# Reading the interface between a minibinder and a RecD/TraA helicase

We began with a 76-residue minibinder that laid its first two helices against a bacterial helicase of the RecD/TraA family, or possibly a single domain of it.

The target sequence: MNIDDILFKLSKSKFRSSFHLKQKDLDYIEKKGLKTIESHAYDFIRTRLAPENPLNDGKQTPTHGHPVFVSEHATATCCRECLYKWHHIRKNHELSEKEIDYVVKVIMTWIKNEMTKP

The starting design: MSEEERLIMEAADEIDEDKNLTRQQRVNVMYEMALAMENGDYELLKEIVKKYPLSKKLREKFEKLMEFFKRKYGLN

Computed backbone of the complex, before any changes:
């Protein structure tokens, strides 16, 4: 299942589809640049989601304050339970580099899609 | 932009540039700051300043956040 397919499924969820980037998020992305935002996403995921037993199952993701935080909630990449339910990535291992690359690609694709909405 | 949103963004920008912090510490400071502000958790803000080796510039940004927090929630 490609990323566009999972993003379409997420758009059918009332909760997941309620998350959007606000003007402050767009201004921050413009100031930092998408490459920097992607670097932040890798750092966030490696530190907070990837460990085999992340703090509080990774459920300590803020709902705002950084565009990646908003995307994590919108894409169900905010905790290991969500990652298991929506992306079928098991909870009983540290995320591989391939899994981290997938998660970050999902996050960044959602951000890019939000940037092109009127 | 609200005063709160501006102060958070200024601190976030300074976290990204703080040479005293490792990459992991920058991530943890960013998450903990955002959560503290979102949840009204003044004690977590104080703990961030105590446990991470924040640069002088970043410490000053956190002091502004804590002063704003005291005004918003009536703390002394």
């Amino acid at each position: 299942m490609n990323i566009d397919d999972i993003l379409f499924k997420l758009s059918k969820s009332k909760f997941r589809s309620s998350f959007h980037l606000k003007q402050k998020d767009l201004d921050y992305i413009e100031k930092k640049g998408l490459k920097t935002i992607e670097s932040h996403a890798y750092d966030f995921i490696r530190t907070r989601l990837a460990p085999e037993n992340p703090l509080n199952d990774g459920k300590q993701t803020p709902t705002h304050g950084h565009p990646v935080f908003v995307s994590e909630h919108a894409t169900a990449t905010c905790c290991r339970e969500c990652l298991y339910k929506w992306h079928h990535i098991r909870k009983n291992h540290e995320l591989s580099e391939k899994e981290i690359d997938y998660v970050v690609k999902v996050i960044m694709t959602w951000i890019k899609n939000e940037m092109t909405k009127p | 932009m609200s005063e709160e949103e501006r102060l958070i963004m200024e601190a976030a920008d300074e976290i990204d540039e703080d040479k005293n912090l490792t990459r992991q510490q920058r991530v943890n400071v960013m998450y903990e700051m955002a959560l503290a502000m979102e949840n009204g958790d003044y004690e977590l803000l104080k703990e961030i300043v105590k446990k991470y080796p924040l640069s002088k510039k970043l410490r000053e940004k956190f002091e502004k956040l804590m002063e704003f927090f005291k005004r918003k929630y009536g703390l002394n």

Every structure and outcome here was computed rather than measured, and real binding may differ.

The binder's first helix offered mostly acids to a basic stretch of the target: Glu5 paired with target Lys24, Asp13 with target Lys31 and Lys32, and Asp16 with target Lys32. Its second helix set Val27, Met30, Tyr31, Ala34 and Leu35 across the surface around target Phe44, Pro62 and Phe69. At either end of that row, binder Arg23 met target Asp43, and binder Glu38 met the target loop carrying Thr63 and His64.

At each step, a script mutated the best design so far, which we will call the incumbent.

## Glu5Arg/Ala12Asp

The first change was Glu5Arg/Ala12Asp, and the predicted outcome for binding was a steep decline. Binder position 5 traded its salt bridge to target Lys24 for one to target Asp27, while the new Asp12 engaged target Tyr28 and Lys32. Meanwhile, binder Met9, Asp16 and Val27 each lost some packing. The new charge pairs may have come at the expense of fit, though neither mutation could be blamed alone.

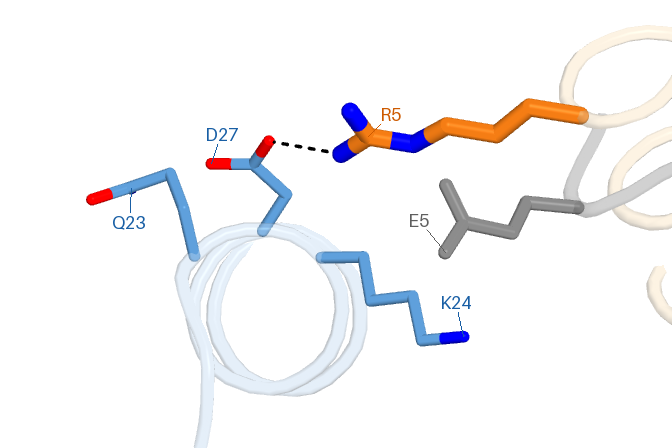
Glu5Arg beside target Lys24 and Asp27, with the old side chain gray, the new one orange and target residues blue. In every panel, a dashed line is a polar contact in that particular model; the text follows the consensus of the predictions, so the two can differ.

## Tyr31Lys

With Tyr31Lys, binding was expected to be far poorer. The tyrosine had nestled among target Phe44, Arg48, Thr61, Pro62 and Phe69 and hydrogen-bonded to target Glu72. The variant could not be placed reliably on the target. Presumably a flexible, positive side chain was a poor substitute for a ring in a largely nonpolar site bordered by arginine.

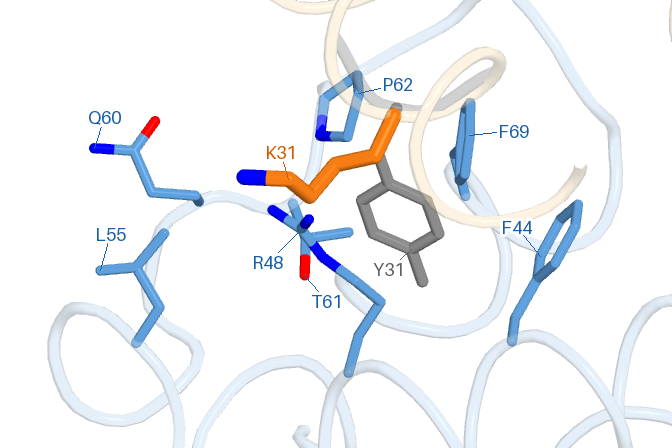
Tyr31Lys, overlaid on the earlier design's pose, among target Phe44, Arg48, Pro62 and Phe69.

## Gln24Met/Glu38Lys

The Gln24Met/Glu38Lys variant's modelled affinity was much lower than the incumbent's. Binder Gln24 had rested against target Thr47, and binder Glu38 had hydrogen-bonded to target Thr63 and His64. Again, no trustworthy arrangement emerged. Lysine cannot accept hydrogen bonds as glutamate does, which made it a suspect, but this step did not separate the mutations.

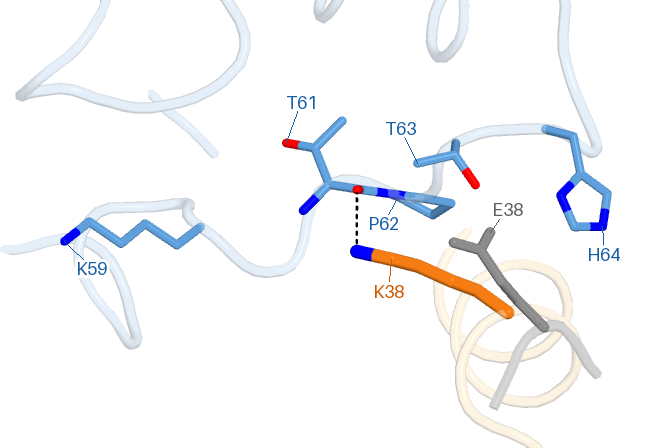
Glu38Lys beside target Pro62, Thr63 and His64.

## Glu5Asp

When Glu5Asp was introduced, predicted binding improved, and this variant became the incumbent. Aspartate lay against target Lys24 and formed a salt bridge with it, just as glutamate had, so the contacts did not explain the gain. One possibility was that the shorter side chain gave up less freedom in making the same pair.

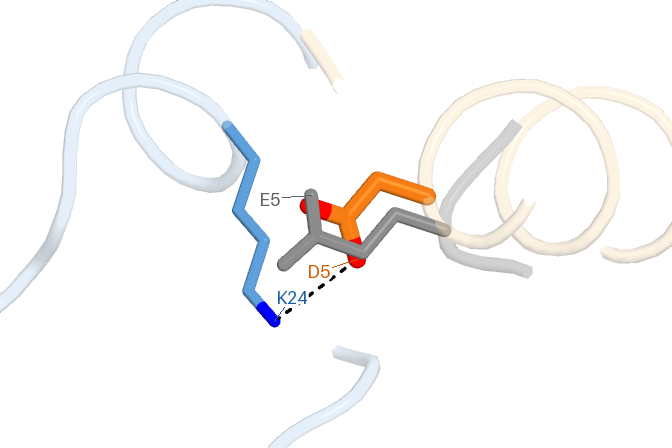
Glu5Asp next to target Lys24.

## Met30Ile

Next came Met30Ile, and the outcome was a large decline in computed binding. Methionine had touched target Phe44, His66 and Phe69, whereas isoleucine kept only the phenylalanines. Elsewhere, the interface gained hydrogen bonds but lost packing. Isoleucine branches near the backbone and probably lacked the reach and flexibility to follow this aromatic surface.

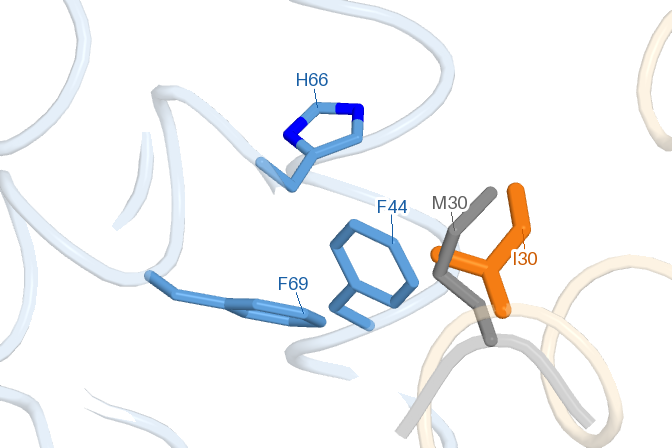
Met30Ile with target Phe44, His66 and Phe69.

## Asp13Gln

With Asp13Gln, the prediction was for much poorer binding. Glutamine lay along target Tyr28, Lys31 and Lys32, and its backbone hydrogen-bonded to Lys32, but the aspartate's salt bridges to both lysines were gone. Extra packing apparently could not replace a negative charge here.

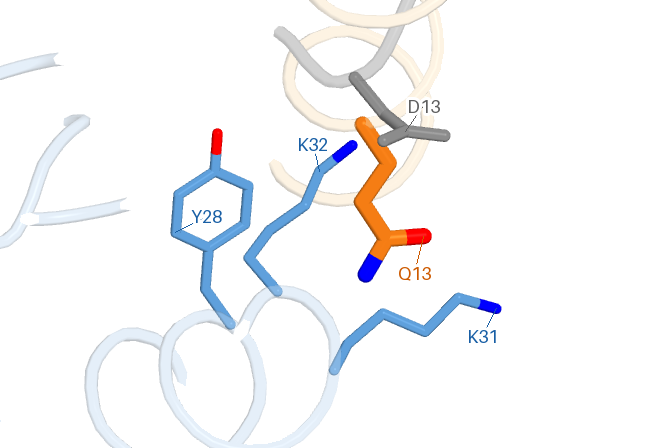
Asp13Gln facing target Tyr28, Lys31 and Lys32.

## Tyr31Phe

The Tyr31Phe variant's predicted affinity was far below the incumbent's. The ring retained most of its neighbours and picked up target Gln60, but it lost touch with target Phe44 and had no hydroxyl to offer target Glu72. That suggested the site needed both parts of tyrosine: the ring to fill it, and the hydroxyl to bond with the acid and perhaps orient the ring.

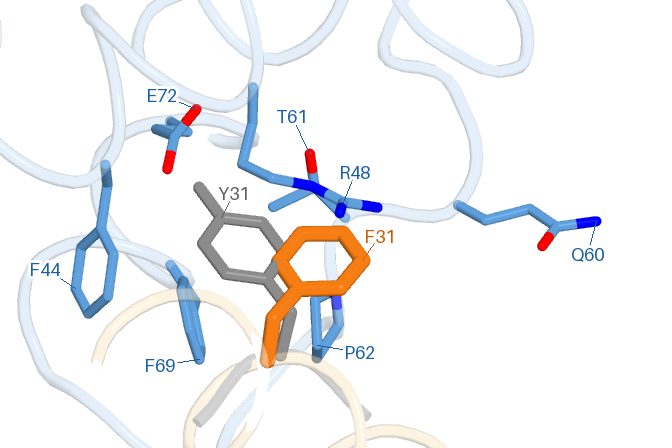
Tyr31Phe surrounded by target Phe44, Arg48, Pro62, Phe69 and Glu72.

## Ala34Arg

When Ala34Arg went into the incumbent, modelled binding was greatly weakened. Arginine kept alanine's contacts with target Pro62 and Phe69, and also reached target Gly65 and hydrogen-bonded to the backbone of target His64. However, binder Met30 came away from target Phe44. A bulky, charged residue may have crowded a spot where alanine let the helix sit close.

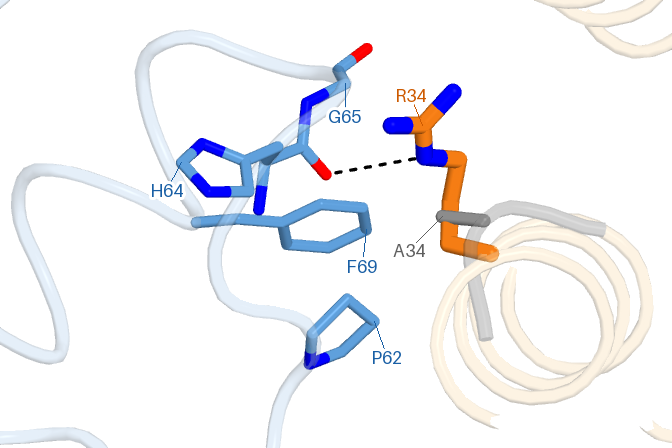
Ala34Arg near target Pro62, His64, Gly65 and Phe69.

## Asp13Gly

The following change was Asp13Gly, and it brought a sharp decline in predicted binding. The salt bridges to target Lys31 and Lys32 gave way to a backbone hydrogen bond to Lys32, and the second helix lost contacts with target Thr47 and Arg48. Glycine can also destabilize a helix, but the missing charge was the simplest explanation covering both this mutation and glutamine.

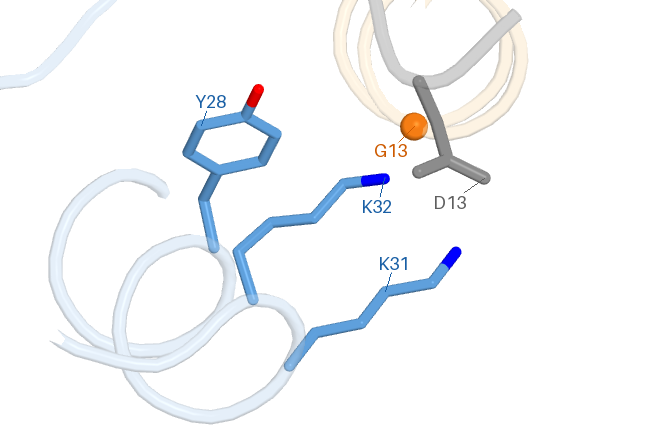
Asp13Gly opposite target Tyr28, Lys31 and Lys32.

## Arg23Ala

With Arg23Ala, binding was expected to be comparable, and the incumbent stayed. Arginine had formed a salt bridge with target Asp43, while alanine made no lasting contact. This pair seemed to contribute little, as often happens when water competes well for both charges.

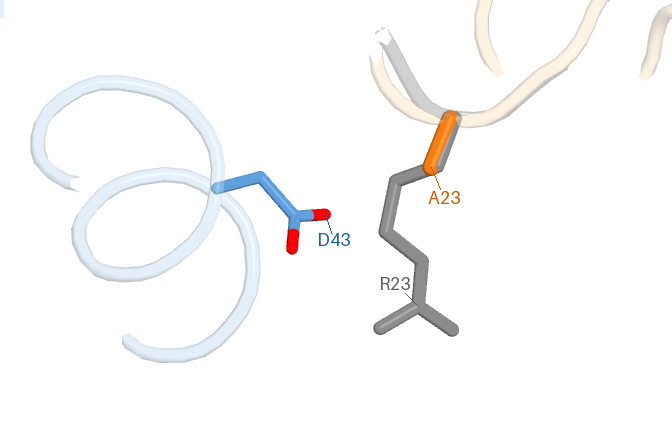
Arg23Ala across from target Asp43.

## Glu38Leu

The Glu38Leu variant's computed affinity was lower than the incumbent's. Leucine still leaned on target Pro62 and His64, but could not reproduce glutamate's hydrogen bonds to target Thr63 and His64, including the one to the Thr63 backbone. This loop appeared to prefer a polar partner.

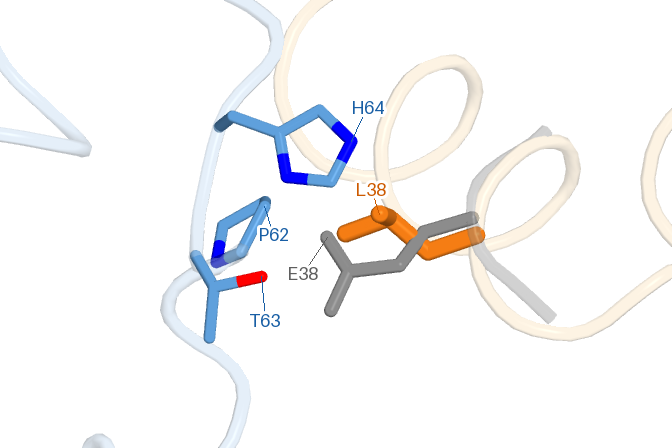
Glu38Leu against target Pro62, Thr63 and His64.

## Asp16Met/Asn28Phe

When Asp16Met/Asn28Phe was introduced, predicted binding improved, and both mutations joined Glu5Asp in the incumbent. Binder position 16 gave up a salt bridge to target Lys32 and a hydrogen bond to target His40, with methionine now lying across target His40 and Phe44. Binder position 28 exchanged a hydrogen bond to target Arg48 for packing against target Thr47.

Other contacts shifted too. Binder Met9 reached target Gly65, Asp13 touched target Tyr28, and Glu38 bonded to the backbone of target His64, while binder Gln24 left target Thr47 and Ala34 left target Phe69. Burying more nonpolar surface plausibly helped, although either mutation, or both, could have been responsible.

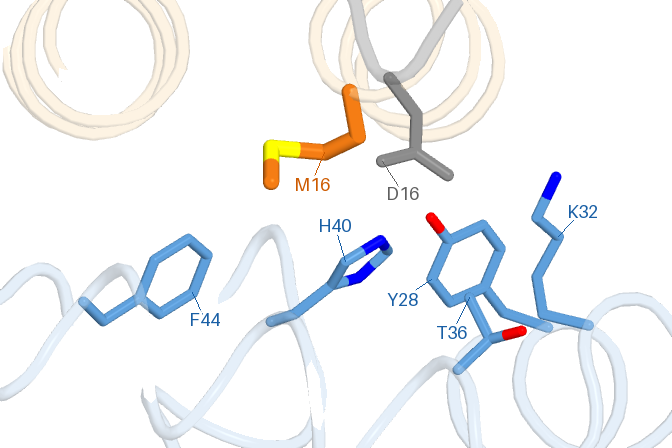
Asp16Met with target Lys32, His40 and Phe44.

## Arg23Lys

Then came Arg23Lys, and the outcome was essentially no change in modelled binding, so arginine was retained. Lysine only brushed target Asp43, and the salt bridge disappeared. As with alanine, losing that pair seemed to cost little.

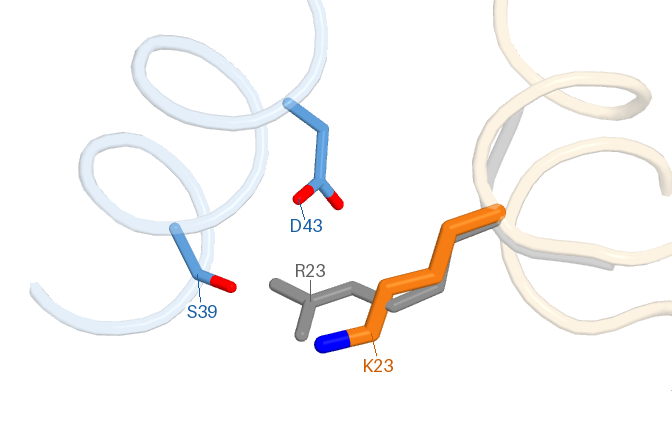
Arg23Lys near target Ser39 and Asp43.

## Glu38Phe

With Glu38Phe, binding was predicted to be poorer. Glutamate had by now bonded to both the backbone and side chains of target Thr63 and His64, which phenylalanine merely grazed. Binder Tyr31 also lost target Thr61, though binder Ala34 regained target Phe69. Together with leucine, this pointed to hydrogen bonding as the main job of position 38.

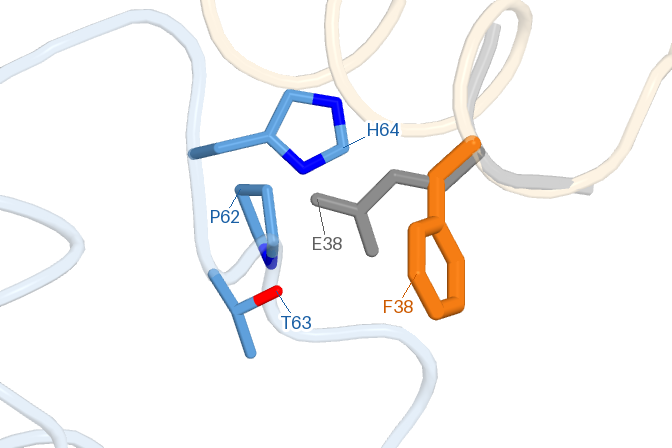
Glu38Phe alongside target Pro62, Thr63 and His64.

## Asp5Gly/Arg23Pro

The Asp5Gly/Arg23Pro variant's expected affinity was lower than the incumbent's. Glycine lost the salt bridge to target Lys24, and proline lost the one to target Asp43. Since the latter had looked dispensable, the likelier causes were the missing acid at position 5 or the poor helix-forming tendency of both new residues. This step could not distinguish them.

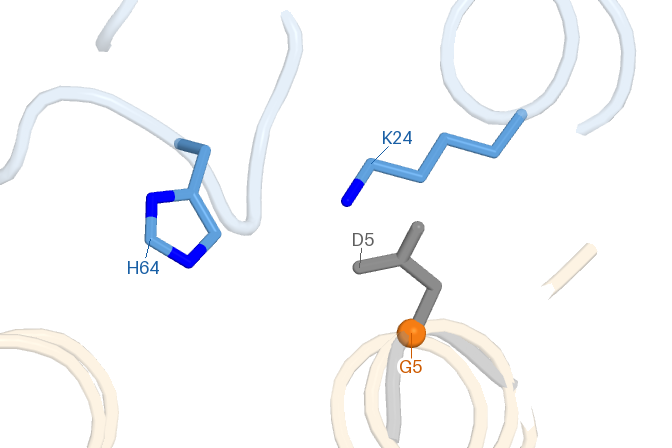
Asp5Gly with target Lys24 and His64.

## Val27Asn/Leu35Arg

When Val27Asn/Leu35Arg was introduced, computed binding was severely weakened. Valine had fitted among target Asp43, Phe44, Thr47 and Arg48. Asparagine lost Arg48 while adding hydrogen bonds to Thr47 and the Asp43 backbone. At binder position 35, arginine stayed against target Pro62 but replaced leucine's packing against target Gln60 with a bond to its backbone. Binder Phe28 also parted from target Thr47. Taken together, the new polar contacts apparently did not repay the loss of nonpolar ones.

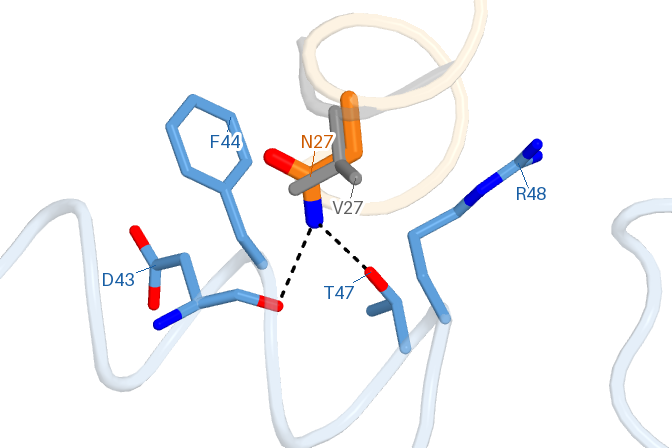
Val27Asn among target Asp43, Phe44, Thr47 and Arg48.

## Met16Tyr

Another change was Met16Tyr, and the predicted outcome was a large decline in binding. Tyrosine touched target His40 and Phe44, as methionine had. Along the same binder helix, however, Met9 lost target Gly65, Asp13 lost target Tyr28, and Glu17 lost its salt bridge to target Lys32. The rigid ring may have nudged the helix out of position.

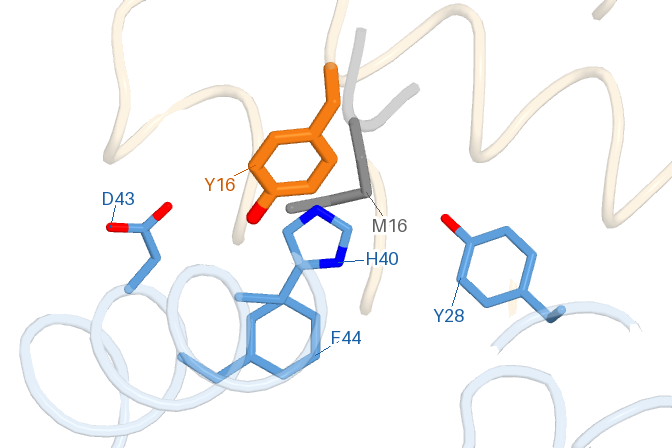
Met16Tyr beside target Tyr28, His40, Asp43 and Phe44.

## Glu5Asp/Asp16Met/Asn28Phe and what this target wants

The best design carried Glu5Asp/Asp16Met/Asn28Phe. It had a confidently modelled interface and was predicted to bind far better than the starting design.

Its sequence: MSEEDRLIMEAADEIMEDKNLTRQQRVFVMYEMALAMENGDYELLKEIVKKYPLSKKLREKFEKLMEFFKRKYGLN

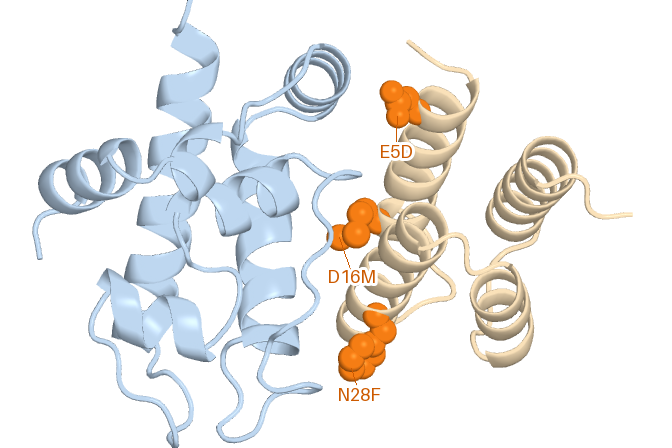
The whole final complex, with the target pale blue, the binder pale orange and the side chains of Glu5Asp/Asp16Met/Asn28Phe as orange spheres.

So what did the predictions favor? At the centre, they favored tyrosine at binder position 31, with its ring among target Phe44, Pro62 and Phe69 and its hydroxyl on target Glu72. Around it, they preferred nonpolar side chains of suitable shape: flexible methionine at 30, small alanine at 34 and, judged as pairs, Val27 with Leu35 and Met16 with Phe28.

Beyond that core, they favored acids: aspartate at binder position 5 for target Lys24, aspartate at 13 for target Lys31 and Lys32, and glutamate at 38 to hydrogen-bond with target Thr63 and His64. Binder position 23 was more forgiving, accepting alanine or lysine.

The predictions argued against removing those acids or the tyrosine hydroxyl, putting charged or polar residues into the nonpolar row, and replacing the methionines with a branched chain at 30 or a bulky ring at 16. New contacts alone were a poor guide, since several variants gained them while disturbing their neighbours and were predicted to bind much less well.